A tyrosine sits on a loop of our target, in a site where helices and loops display a mixture of aromatic rings, prolines and aliphatic side chains. The protein is a phospholipid N-methyltransferase from a Crocinitomicaceae bacterium.

Here is the target: MSKSNFINELVKNENQIGAIAPSSKYLAQKMLAKIDFSTDLNIVELGPGTGVFTSKLLKRMSPNSKLLSLELNPYFASKIRKSVQDSRFQIRCDSAENINTVLKQTQFLKVDYIISSLPLAVLPTRLKLRIINECKLALGTEGGFIQFQYSLNAKDLLYKKFSSVDITFTPLNLPPAFVYHCSF

And here is our starting minibinder, 94 residues long: DDDDDDDLEKKAELLMAIQDLLDWLKGLVNKPLSPATKALVTAIANAIRAIYEKKFPPDFDIDKIYPGLGDDDDDDGFNVLGIVDDILAKVKAQ

That tyrosine is the target's Y150, and the binder's first helix runs past it. Every structure and outcome we will see is computed, with no experiment behind it. Each mutant is built on the current lead and compared with it.

We begin with L8F+K64D. The binder's L8, in the first helix, rests on the target's Y75, while K64, in a loop, grazes P74 and Y75. The predicted verdict is destabilizing for binding. The mutant has no reliable docked arrangement, so we cannot tell whether the added bulk or the reversed charge is responsible.

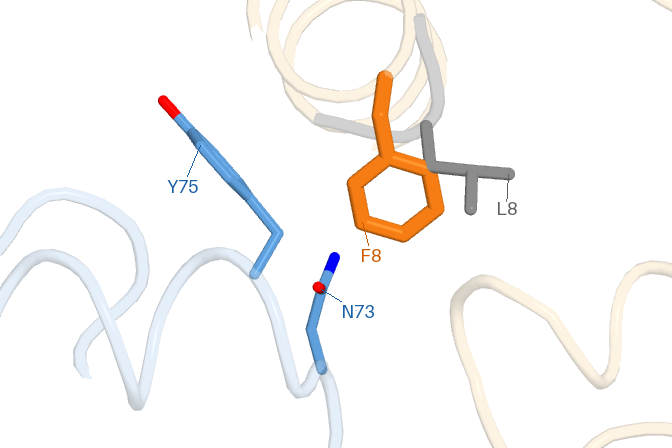
L8F beside the target's N73 and Y75, with the old side chain gray, the new one orange and target residues blue, as in all the close-ups. In every panel, a dashed line is a polar contact in that particular model; only those that persist from model to model count as bonds in the text.

Next comes D23T. This first-helix aspartate lies against the target's A121, Q149 and Y150, and hydrogen-bonds to S151 and the backbone of Y150. The mutant is predicted to bind less avidly than the current lead. Its placement is uncertain, but a short, branched threonine probably cannot reproduce the carboxylate's hydrogen bonds.

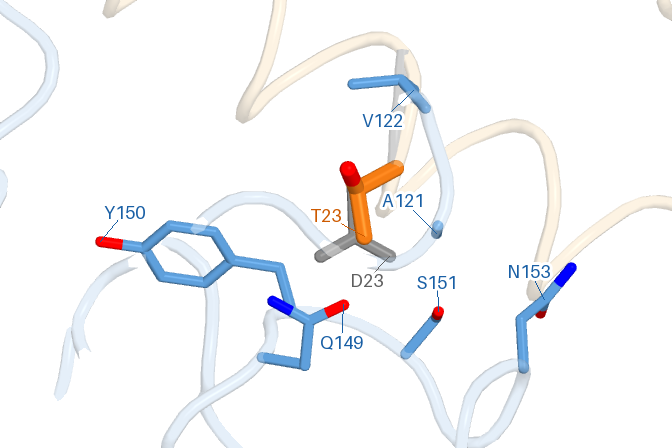
D23T with the target's A121, V122, Q149, Y150, S151 and N153.

L8M+Y66L changes the leucine against the target's Y75 and a loop tyrosine against its L72. The prediction is a much worse binder. No trustworthy pose emerges, and we cannot divide the blame between the replacements.

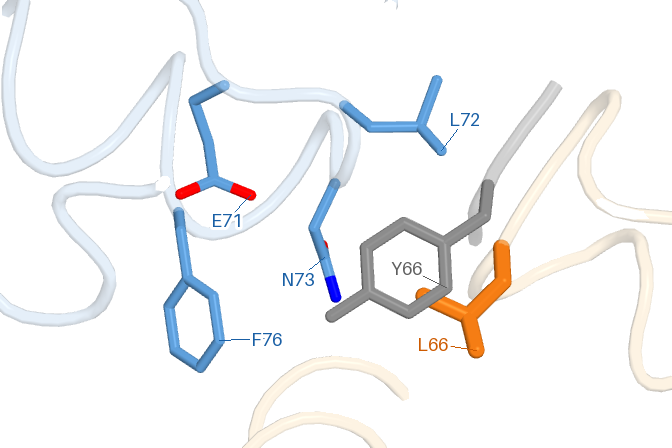
Y66L near the target's E71, L72, N73 and F76.

Now take Q19M, where a first-helix glutamine lies on the target's P119 and V122. With Q19M, the modelled binder appears to hold the target more tightly. Methionine meets the same residues, and its nonpolar side chain presumably suits proline and valine better than an amide does. This mutant becomes the current lead.

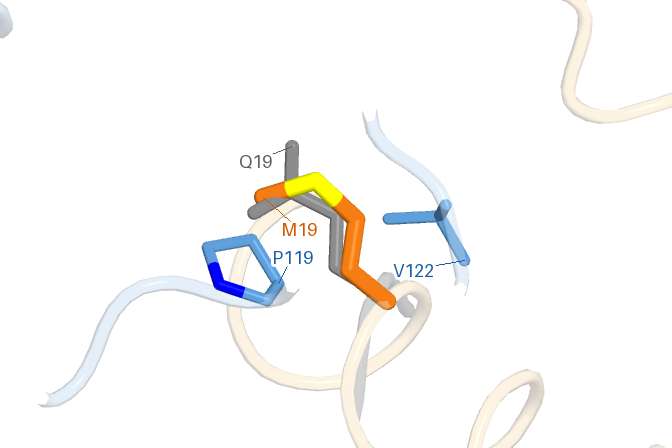
Q19M against the target's P119 and V122.

In E9I+I65H, the first helix gives up a glutamate that leans on the target's Y75, and the loop an isoleucine whose backbone hydrogen-bonds to N73. The change is computed to be strongly destabilizing for binding. Without a dependable pose, the contacts offer no explanation.

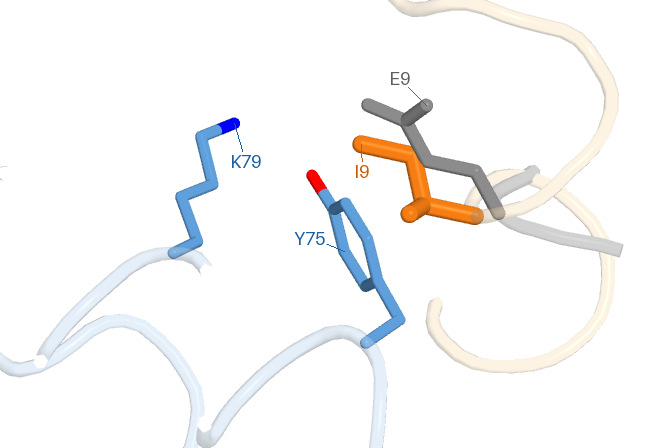
E9I, overlaid on the earlier design's pose, with the target's Y75 and K79.

E13R reverses the charge of a first-helix residue lying against the target's F76. This mutant is expected to bind far less avidly. It cannot be placed with confidence, though a long, positive arginine may be unwelcome so near the target's K79.

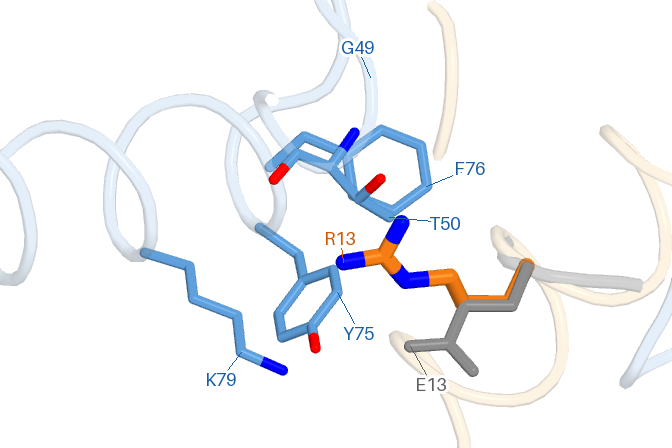
E13R, overlaid on the earlier design's pose, with the target's G49, T50, Y75, F76 and K79.

M16Q+W24F alters the first helix where methionine covers the target's F76 and tryptophan meets I7 and P175. We get a predicted worse binder. Glutamine only brushes the target's G49 and F76, while phenylalanine keeps P175 but trades I7 for Y150. Either loss of nonpolar contact could outweigh a new hydrogen bond from the binder's D76 to the target's T125.

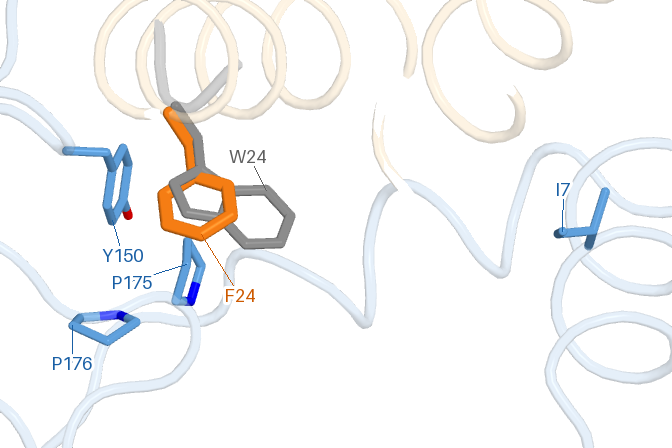
W24F among the target's I7, Y150, P175 and P176.

Consider E9P+Y66F, replacing the glutamate on the target's Y75 and the tyrosine on its L72 and N73. With this pair, the binder is predicted to bind less tightly. Those contacts persist, although the binder's D76 loses a hydrogen bond to the backbone of the target's R126. Proline may disturb the helix, but the missing hydroxyl could matter too.

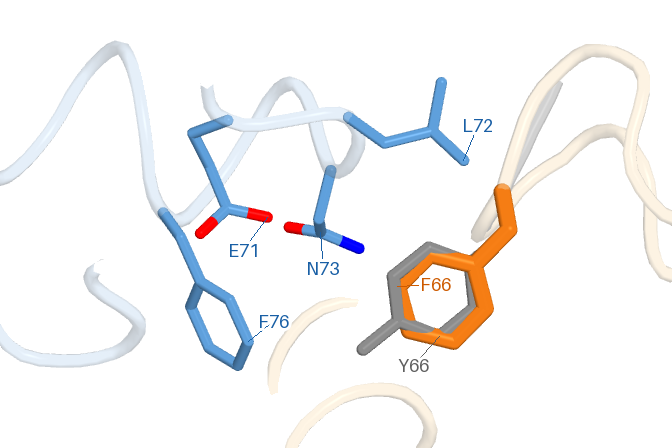
Y66F beside the target's E71, L72, N73 and F76.

K26E replaces a first-helix lysine that hydrogen-bonds to the backbone of the target's A121. The computed verdict is neutral for binding. Glutamate merely skims the target's A121 and N153, and the same D76 bond disappears, so neither hydrogen bond seems essential. We keep the current lead.

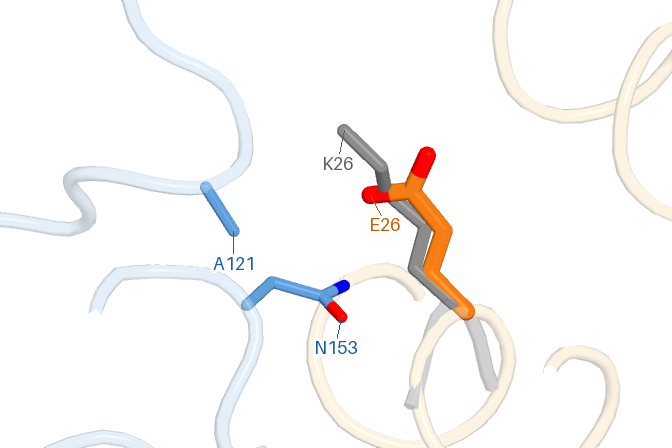
K26E near the target's A121 and N153.

A17G+K26L changes that lysine along with a first-helix alanine resting on the target's I17 and I20. This mutant is predicted to bind more avidly. Both new residues make only glancing contact. Elsewhere, the binder's D76 switches its hydrogen bond from the target's R126 to T125, and the binder's I51 leaves the target's I17. These contacts do not explain the gain, and both replacements go forward together.

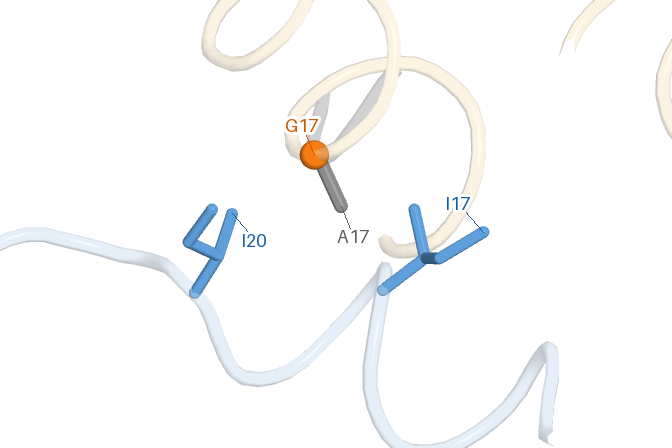
A17G facing the target's I17 and I20.

L8I+L26V puts beta-branched residues in place of the leucine on the target's Y75 and the leucine skimming A121 and N153. The prediction is a worse binder. Isoleucine keeps Y75 and valine settles against N153, but the binder's N30 loses its hydrogen bond to N153. That loss may contribute, as may the lower helix propensity of both new residues.

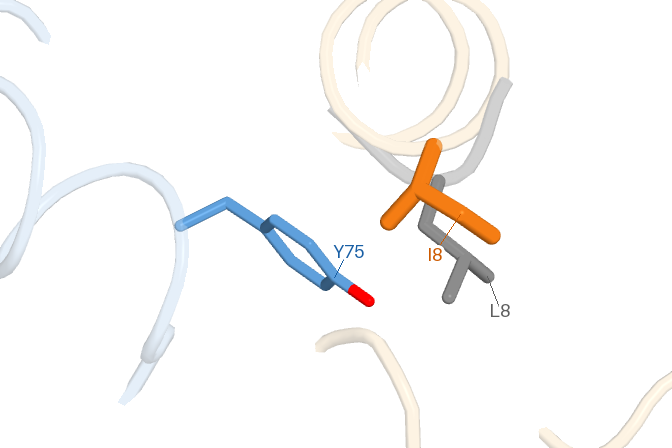
L8I against the target's Y75.

W24V+G77L exchanges the tryptophan on the target's I7 and P175, and a loop glycine that grazes P124. With these replacements, the modelled binder appears to bind far less tightly. Valine touches the target's Y150 and P175 but misses I7, leucine adds little, and the binder's L21 slips off the target's I17. Both mutants that shrink W24 fare worse, suggesting that its size matters, though neither isolates it.

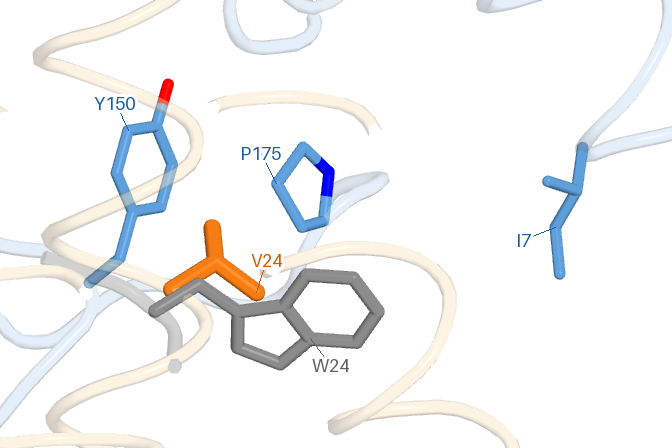
W24V with the target's I7, Y150 and P175.

G27A adds a methyl group where the first helix passes lightly over the target's S151 and N153. It is predicted to destabilize binding. Alanine presses on S151, and the binder's N30 again loses its bond to N153. There may be too little room here for a side chain.

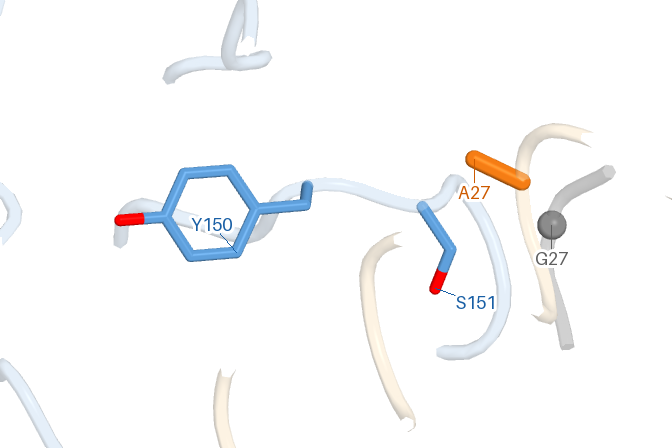
G27A beside the target's Y150 and S151.

In D20Y+I65L, we replace a first-helix aspartate lying on the target's Y150 and the loop isoleucine whose backbone bonds to N73. The mutant is expected to bind more avidly. Tyrosine spreads across the target's I20, P22, P119, F148 and Y150, and hydrogen-bonds to the backbone of S117. Leucine keeps the N73 bond and adds contact with Y75. Filling a largely nonpolar hollow is an attractive explanation, but the credit belongs to the pair, which enters the current lead.

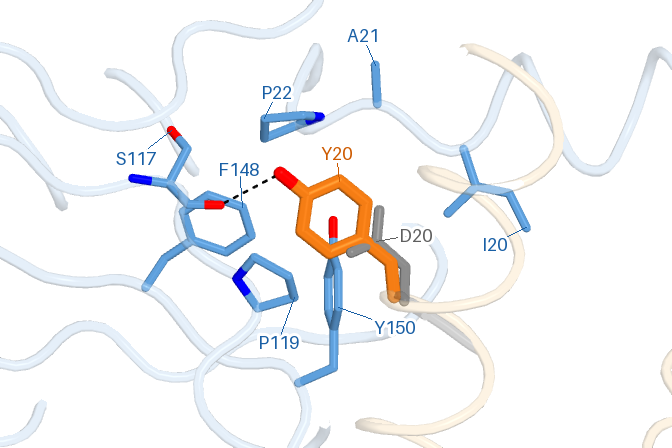
D20Y among the target's I20, A21, P22, S117, P119, F148 and Y150.

I44A trims a second-helix isoleucine that sits on the target's F6 and L10. We see no change in predicted binding. Alanine only brushes the target's I7 and V11, so the larger side chain seems dispensable. The current lead stays.

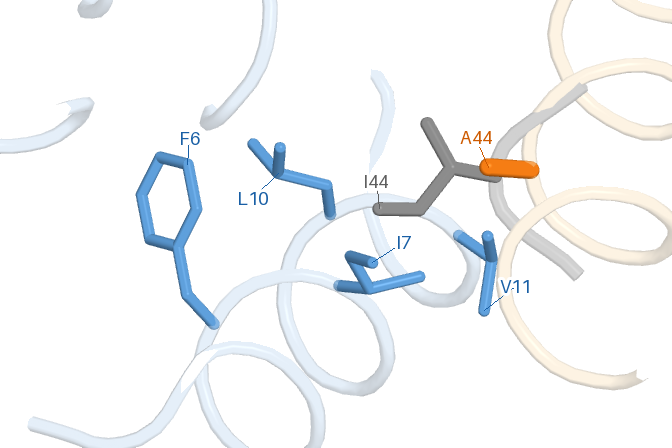
I44A facing the target's F6, I7, L10 and V11.

L14I reshapes a first-helix leucine against the target's E14 and I17. With L14I, the modelled binder appears to bind just as tightly. Isoleucine keeps both partners, so either shape seems to fit. A salt bridge also forms between the binder's K54 and the target's E14, without evident benefit, and the replacement is left behind.

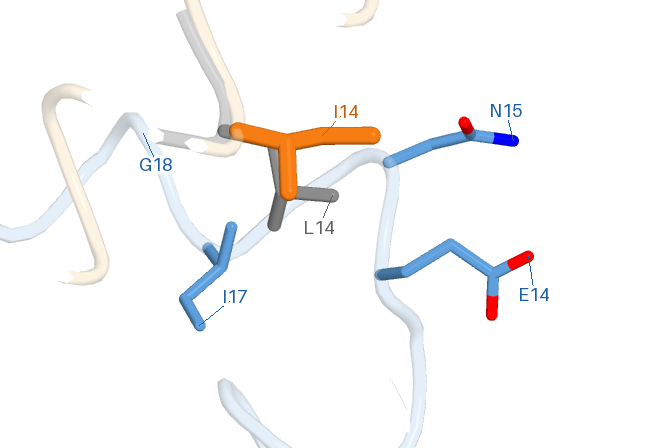
L14I with the target's E14, N15, I17 and G18.

A12G+I44A shortens both a first-helix alanine on the target's F76 and the isoleucine on F6 and L10. The computed verdict is neutral. Both positions withdraw to light contact, and the binder's L65 loses its backbone bond to the target's N73. Apparently the rest of the interface can do without these contacts, but the current lead is unchanged.

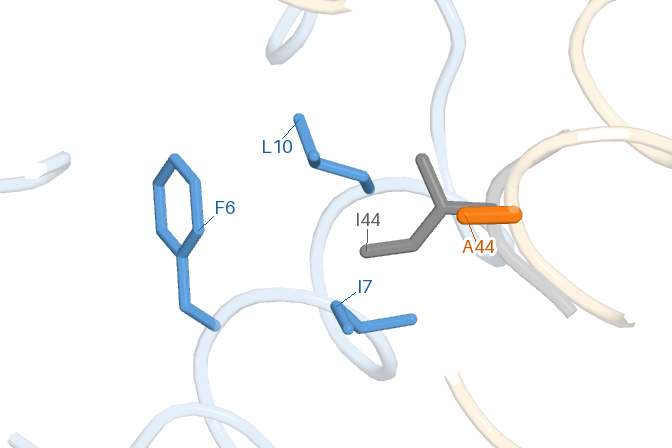
I44A near the target's F6, I7 and L10.

M16Q now appears alone, replacing the methionine on the target's A21 and F76. It is predicted to bind about as well as the current lead. Glutamine keeps F76 and lets go of A21. This tolerance hints that W24F caused the earlier pair's decline, although the background has since changed.

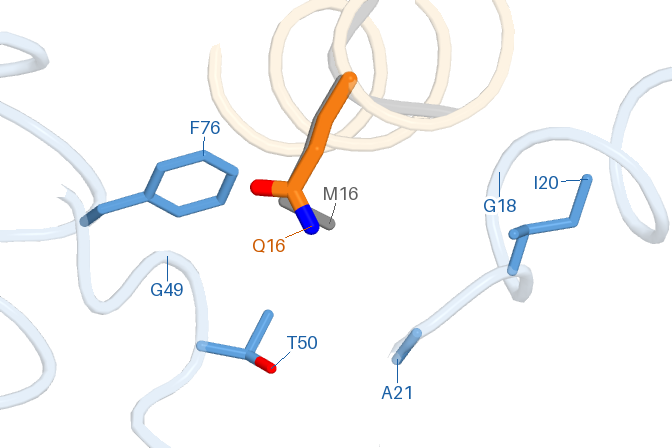
M16Q among the target's G18, I20, A21, G49, T50 and F76.

Our best design therefore carries A17G+Q19M+D20Y+K26L+I65L. It has a confidently modelled interface and is predicted to bind far better than the start.

Here is its sequence: DDDDDDDLEKKAELLMGIMYLLDWLLGLVNKPLSPATKALVTAIANAIRAIYEKKFPPDFDIDKLYPGLGDDDDDDGFNVLGIVDDILAKVKAQ

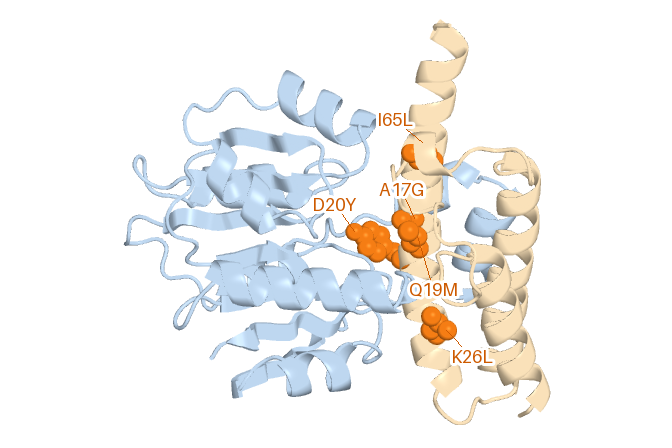
The final complex, with the target pale blue, the binder pale orange and the side chains that differ from the start as orange spheres.

So what does this target want? The predictions favor an interface centred on the binder's first helix: methionine at 19 against the target's P119 and V122, and aspartate at 23 for hydrogen bonds with Y150 and S151. With less certainty, because the evidence comes from paired replacements, they favor tyrosine at 20 in the hollow beside the target's Y150, a large aromatic at 24 against P175, and leucines at 8 and 65 on Y75. Glycine at 17 and leucine at 26 are favored as a pair, while binder positions 12, 14, 16 and 44 tolerate the changes tried.

The predictions argue against arginine at binder position 13, threonine at 23 and even alanine in place of the glycine at 27. They also counsel caution with E9 and Y66, since every pair that alters either one is computed to bind less well.